# Replacements in a nanobody against PTS sugar transporter subunit IIA

The target is PTS sugar transporter subunit IIA from Lachnospiraceae.

Target sequence: MNLSEIFNENAIAVDIPADSKMKALEYLTDLLYKDQAIGDESEFLKDVLIREGEGQTGIGDGIAIPHGKSGTVRKDCIAFGKLKQPVTWESVDGKPVSVIFLFAVNKTTDADNHLRMMAMVARSLADEEICRRIKEVATKEDVFAVINEITAAMGIPAVN

Starting nanobody, numbered sequentially: QVQLQESGGGLVQAGGSLRLSCAASGTIDGIFARGWYRQAPGKEREFVATIAWGGYTRYADSVKGRFTISRDNAKNTVYLQMNSLKPEDTAVYYCAVITLNEEDSLELKFYWGQGTQVTVSS

Folding the sequences together gives this model.
Amino acid sequence: MNLSEIFNENAIAVDIPADSKMKALEYLTDLLYKDQAIGDESEFLKDVLIREGEGQTGIGDGIAIPHGKSGTVRKDCIAFGKLKQPVTWESVDGKPVSVIFLFAVNKTTDADNHLRMMAMVARSLADEEICRRIKEVATKEDVFAVINEITAAMGIPAVN
Amino acid sequence: QVQLQESGGGLVQAGGSLRLSCAASGTIDGIFARGWYRQAPGKEREFVATIAWGGYTRYADSVKGRFTISRDNAKNTVYLQMNSLKPEDTAVYYCAVITLNEEDSLELKFYWGQGTQVTVSS
């Protein structure tokens, strides 16, 4: 099991010109729709906004991990977006967001390998070096380099 | 289920120091970060500092260089060392635990302490 099962290169975008949280979410939702990962953009976005109303998704250092658990999700995956400019977003450190990992999960997904891999990706974003590198990406290739770093870290045994 | 207990608040003169502690008890799965927030009268609760599960520390710009967050995993406790205190640091300080789990569909969940008052007189 590896991150390529949930990390979709067709839903990777950098230099996104969105100037608000809502426009950023709309942009990434459109990428998922065009990739056929979701069947209905407005239904998915509604489900994302329901989750946004339940708590903060900004994890600090300009990074957010919004999620949609929705019946319109056809394949569990992550859309990645880096904005041209940071936007206001509820975050644990009060800072605006420019890097977004939008998680798409079907309502019927059991607690399975996909949810575990998504949790591992989300937790890896608490690592100082991963945060620094992901904020510096300029191309899709840069994003994949960070994904490969996360994948390598997942294979490291627990050490005291 | 999880309980957070702050201690170490009090009254101090400007320029002084205080050390806050927050002990956690109960079962906590999926800790993403632990930290400190504060709320002055008439203002919204604001971020002060966090320490992520791997040790990465973050600070609000207003406290950077003056405050230090640290932890003792054996005691399940986080600390906030506050130096060079200013009257504008006066607030109720809240300990927080932030979790992220697949069981919560990857939602960040906050658990709060009851708060401890810090008063900095000029």

All structures and binding changes described here are computational predictions, not experimental observations.

## Phe32Leu and Tyr56Gln

The model predicts that Phe32Leu with Tyr56Gln weakens the interface relative to the starting design, which remains the reference (the best design so far). In CDR1, Leu32 keeps target Ile59 and Arg123 but loses Ala126. In CDR2, Gln56 still hydrogen-bonds to target Asp61 but loses Cys131. Removing either ring could be responsible.

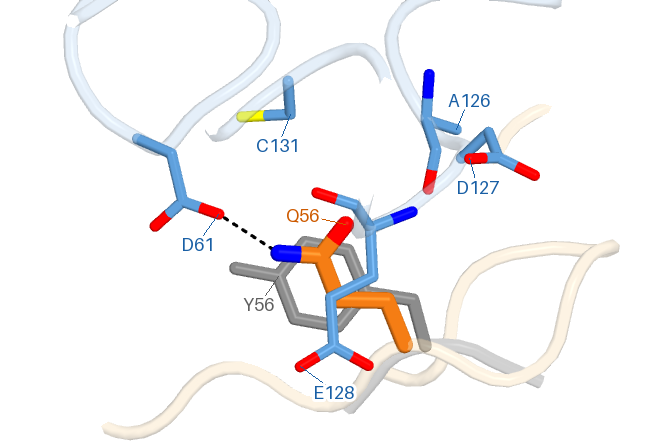
Tyr56Gln near target Asp61, Glu128 and Cys131, with the old side chain gray, the new one orange and target residues blue. In every panel, a dashed line is a polar contact in that particular model; some don't hold up in repeat predictions, and the text doesn't count them.

## Arg58Ala

Predicted binding after Arg58Ala is worse than that of the reference. CDR2 loses its salt bridge to target Asp61, and binder Trp53 lets go of target Arg123 and Ala126. Alanine, short and nonpolar, probably cannot supply a substitute interaction.

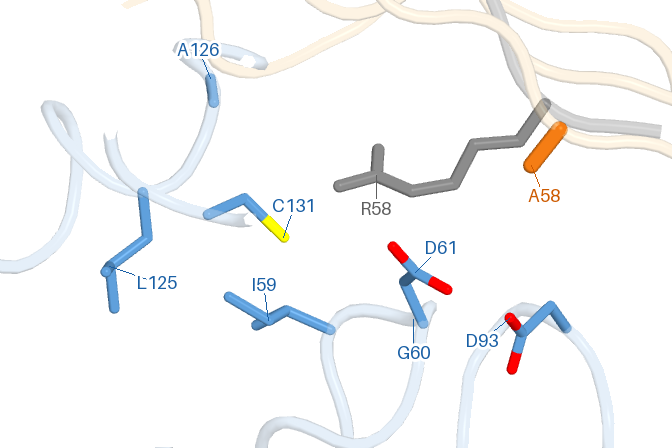
Arg58Ala near target Asp61 and Asp93.

## Gly30Ser and Glu107Tyr

When Gly30Ser and Glu107Tyr are introduced, the modelled complex is about as tight, and the reference stands. Ser30 gains a hydrogen bond to target Arg123. In CDR3, Tyr107 rests against target His67, giving up both a salt bridge to Arg51 and an unfavorable approach to Glu54. These gains and losses may cancel.

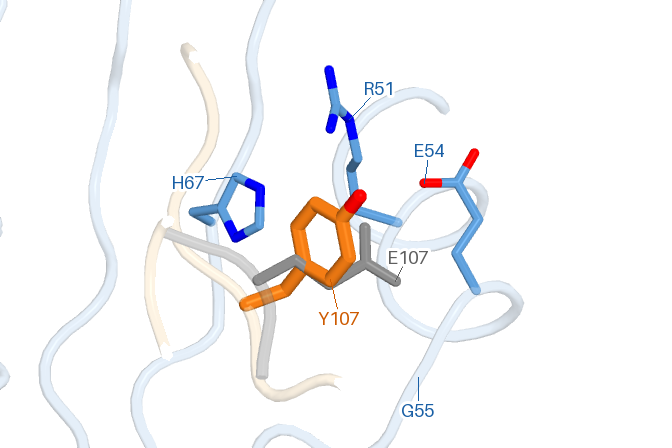
Glu107Tyr near target Arg51, Glu54 and His67.

## Glu107Asp

Glu107Asp on the binder raises predicted binding, and this mutant becomes the reference. Aspartate keeps the salt bridge to target Arg51 and adds a hydrogen bond to His67. Because target Glu54 is still close, the new bond is a likelier explanation than relief of repulsion.

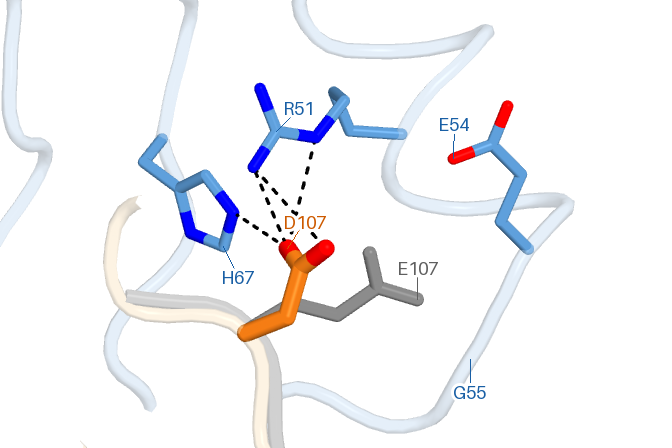
Glu107Asp near target Arg51, Glu54 and His67.

## Phe32Tyr

According to the model, Phe32Tyr leaves interface strength about the same, and it is not retained. The ring keeps its packing, and tyrosine adds a hydrogen bond to the backbone of target Ala122. The cost of burying a hydroxyl, or the lost contact between binder Ile98 and target Val92, may offset this.

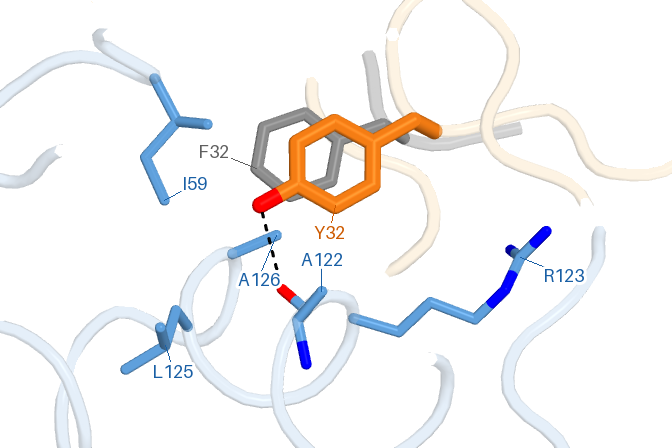
Phe32Tyr near target Ile59, Ala122, Arg123 and Ala126.

## Gly54Thr, Tyr56Phe and Asn101Glu

Computed binding after Gly54Thr, Tyr56Phe and Asn101Glu is better than that of the reference, and all three carry forward. Where glycine has no stable contact, Thr54 hydrogen-bonds to the backbone of target Ala126 and lies against Ala126 and Asp127. Phe56 loses the hydrogen bond to target Asp61 but keeps Glu128 and Cys131, while binder Glu101 has no lasting partner. Thr54 is a plausible contributor, although its effect is not isolated.

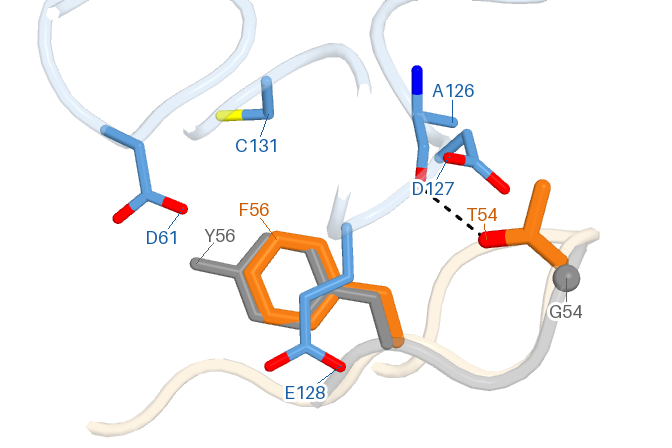
Tyr56Phe and Gly54Thr near target Ala126, Asp127, Glu128 and Cys131.

## Ile98His and Leu100Ile

When Ile98His and Leu100Ile are introduced into CDR3, the predicted complex is weaker. His98 still meets target Val92, but offers a more polar group to this hydrophobic side chain. Ile100 keeps target Ala122 and exchanges Arg123 for Ile65. Either the polarity or the altered branching may be unfavorable.

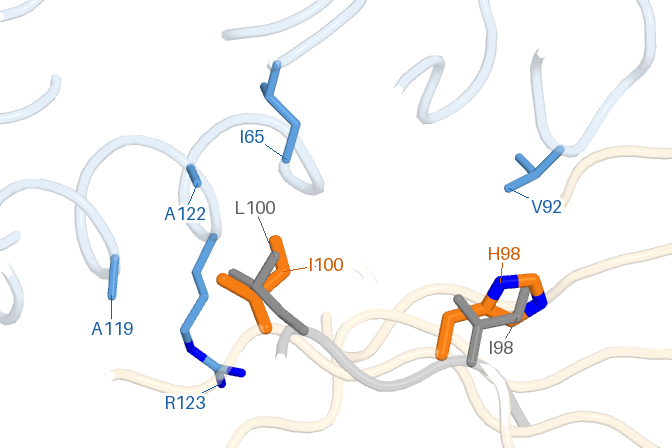
Leu100Ile and Ile98His near target Ile65, Val92, Ala122 and Arg123.

## Gly30Gln, Trp53Glu and Asp107Tyr

Gly30Gln, Trp53Glu and Asp107Tyr on the binder bring predicted binding far below the reference. Glu53 loses tryptophan's packing and hydrogen bond with target Arg123, and Tyr107 on the binder engages neither Arg51 nor His67 on the target. A bond from the backbone of binder Gln30 to target Arg123 apparently cannot compensate.

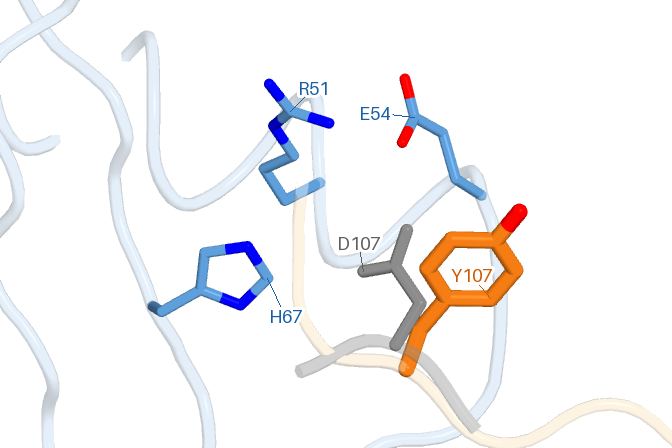
Asp107Tyr near target Arg51, Glu54 and His67.

## Leu100Trp, Asp107Asn and Phe110Tyr

The model indicates that Leu100Trp, Asp107Asn and Phe110Tyr together weaken the interface. Trp100 additionally reaches target Ile65, but binder Ile31 and Trp53 lose their bonds to target Arg123, perhaps through crowding. Neutral Asn107 hydrogen-bonds to target Arg51 and His67 without a salt bridge. Tyr110 trades packing against target Gln56 and Val92 for a hydrogen bond to Gln56.

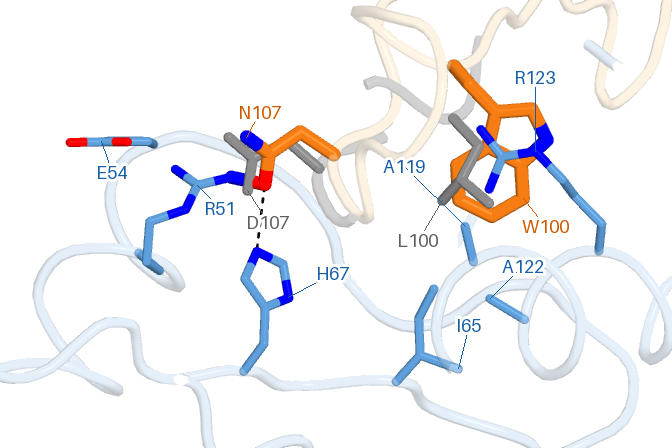
Leu100Trp and Asp107Asn near target Arg51, Ile65, His67 and Arg123.

## Leu100Val

Predicted binding after Leu100Val is far worse than that of the reference. Leucine sits against the target helix at Ala122 and Arg123, whereas valine only grazes Ala122. The shorter, β-branched side chain seems unable to fill this space, so hydrophobicity alone appears insufficient.

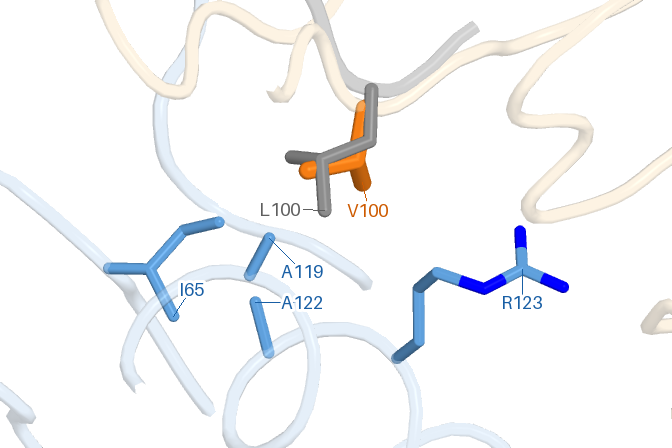
Leu100Val near target Ala122 and Arg123.

## Arg58Asn and Asp104Gly

When Arg58Asn and Asp104Gly are introduced, the modelled complex is tighter, and both join the reference. By this stage, binder Arg58 touches target Asp61 without a salt bridge. Asn58 instead hydrogen-bonds to target Asp93 and Lys95, a pair suited to an amide that both donates and accepts. The backbone of binder Tyr59 also bonds to that lysine. In CDR3, Gly104 forfeits a salt bridge to target Lys69. The contacts suggest a benefit from Asn58, but the two effects are not separated.

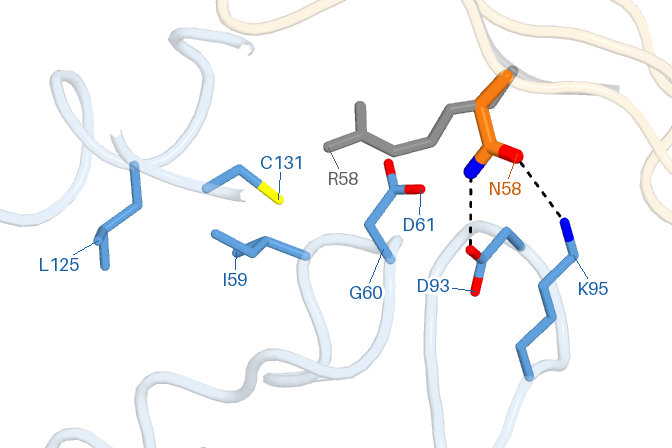
Arg58Asn near target Asp61, Asp93 and Lys95.

## Trp53Phe and Leu106Met

Trp53Phe and Leu106Met on the binder leave predicted binding roughly flat, and neither is kept. Phe53 lacks the indole nitrogen needed to bond to the backbone of target Arg123, but covers Arg123 and Ala126. Met106 loses target His67 while retaining the hydrophobic patch of Phe103, Met118 and Ala119. A new salt bridge from binder Glu102 to target Arg123 may help balance the losses.

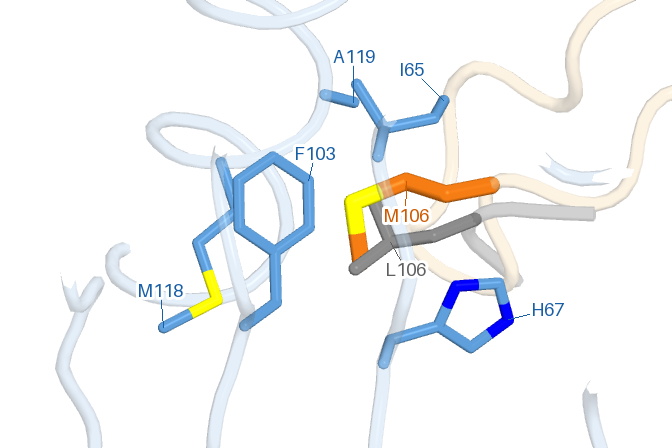
Leu106Met near target His67, Phe103, Met118 and Ala119.

## Phe32Tyr, Ile98Thr and Glu102Tyr

In the model, Phe32Tyr, Ile98Thr and Glu102Tyr greatly weaken the interface. Tyr32 again bonds to target Ala122. The smaller Thr98 loses target Val92, while binder Tyr102 settles against target Leu115, Arg116 and Ala119. Since Phe32Tyr alone is neutral in an earlier background, the cost probably comes from one or both CDR3 replacements.

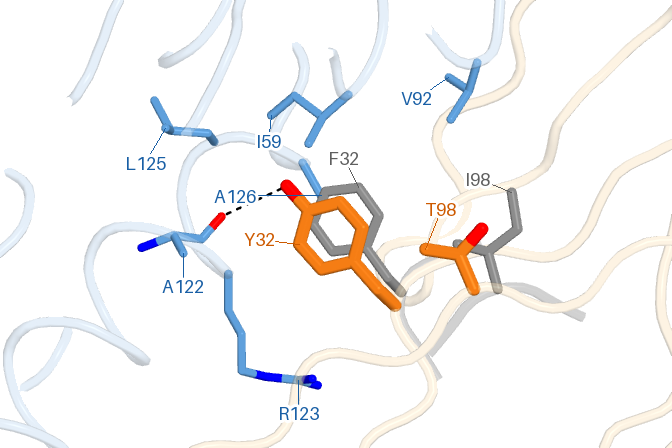
Phe32Tyr and Ile98Thr near target Ile59, Val92 and Ala122.

## Thr54Ile, Asp107Arg and Leu108Ile

Expected binding after Thr54Ile, Asp107Arg and Leu108Ile is far worse than that of the reference. The mutant cannot be placed reliably on the target, so its contacts are unknown. In the reference, these positions engage target Ala126, Arg51 and Ile59, respectively, among others. Losing threonine's hydroxyl and placing a positive charge beside target Arg51 are possible causes.

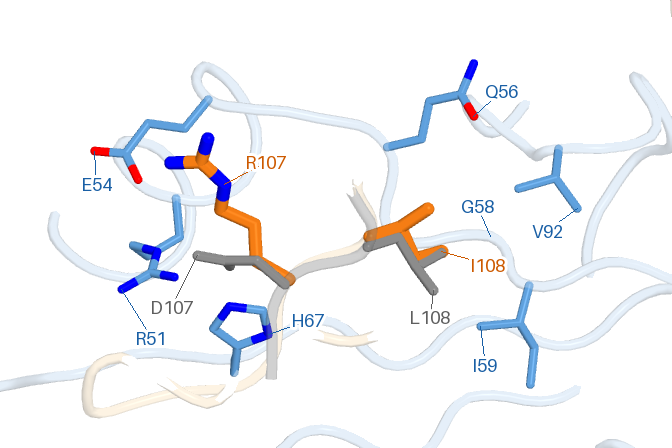
Leu108Ile and Asp107Arg with target Arg51, Ile59 and His67.

## Phe32Leu and Leu108Ile

When Phe32Leu and Leu108Ile are introduced, the computed complex is weaker. Leu32 keeps only target Arg123, losing Ile59 and Ala126. Ile108 preserves target Thr57 and Ile59 and adds Ile65. This points toward the missing ring, although neither replacement is tested alone.

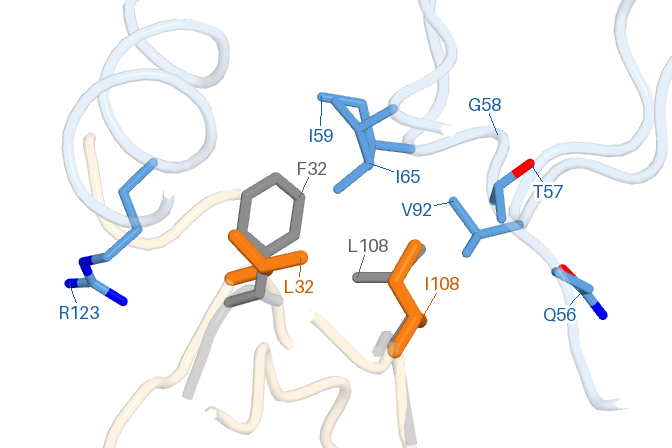
Leu108Ile and Phe32Leu near target Thr57, Ile59, Ile65 and Arg123.

## Trp53Gln

Trp53Gln on the binder sharply lowers predicted binding. Glutamine makes no persistent contact, and binder Ile31 and Phe32 also disengage from target Arg123. Given the tolerated mutant containing Phe53, an aromatic surface probably matters more here than a hydrogen-bond donor.

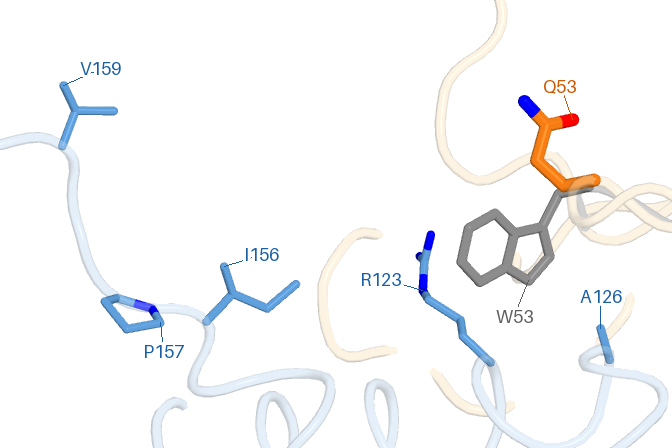
Trp53Gln near target Arg123 and Ala126.

## Phe32Gly

The model predicts that Phe32Gly severely weakens the interface. This position's packing against target Ile59, Arg123 and Ala126 disappears and the nanobody shifts, with its Ile31 and Trp53 losing their bonds to target Arg123. The ring likely helps position its neighbors as well as covering the target.

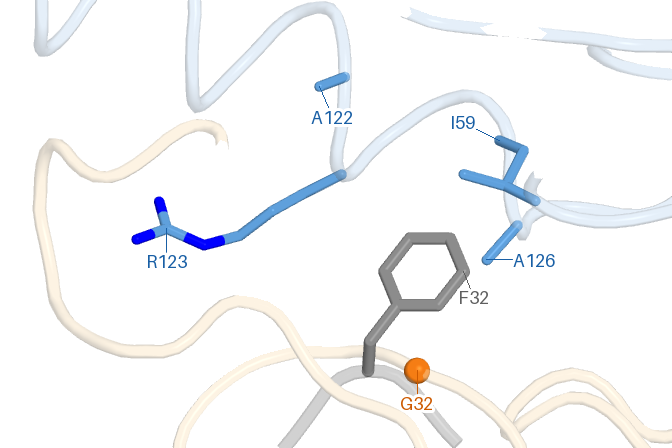
Phe32Gly near target Ile59, Arg123 and Ala126.

## Ile31Val and Asp107Leu

Predicted binding after Ile31Val and Asp107Leu is on par with that of the reference, which stays unchanged. Val31 preserves the bond from its backbone to target Arg123. Leu107 loses the polar links to target Arg51 and His67 and leans on Glu54 instead. The contacts do not readily explain why this loss is tolerated.

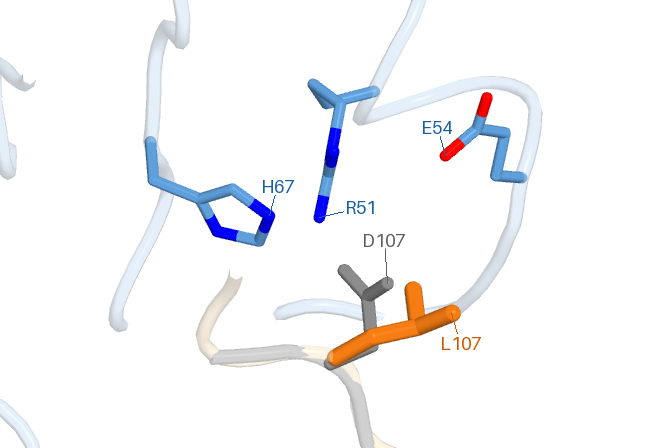
Asp107Leu near target Arg51, Glu54 and His67.

## Final design and target preferences

The best design carries Gly54Thr, Tyr56Phe, Arg58Asn, Asn101Glu, Asp104Gly and Glu107Asp. It is predicted to bind far better than the starting nanobody, with a confidently modelled interface.

Final sequence: QVQLQESGGGLVQAGGSLRLSCAASGTIDGIFARGWYRQAPGKEREFVATIAWTGFTNYADSVKGRFTISRDNAKNTVYLQMNSLKPEDTAVYYCAVITLEEEGSLDLKFYWGQGTQVTVSS

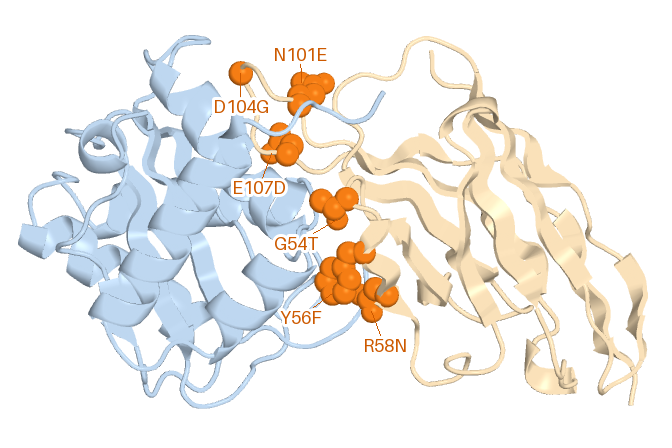
The final complex, with the target pale blue, the binder pale orange and side chains that differ from the start as orange spheres.

The predictions favor close packing around target Ala122, Arg123 and Ala126, supplied by aromatic rings at binder positions 32 and 53 and leucine at 100. CDR3 extends this nonpolar surface: Leu106 meets target Phe103 and Met118, binder Leu108 meets target Ile59, and binder Ile98 and Phe110 share target Val92.

Around this core, the favored designs use short polar side chains: threonine at 54 for the backbone of target Ala126, asparagine at 58 for target Asp93 and Lys95, and aspartate at 107 for target Arg51 and His67. Only the aspartate's benefit is isolated, and the mutant containing Leu107 suggests that its charge is not essential.

The predictions most clearly disfavor glycine at binder position 32, glutamine at 53 and valine at 100, with a smaller penalty for alanine at 58. Polar residues at 98 and arginine at 107 also appear worth avoiding, although that evidence comes only from combined replacements.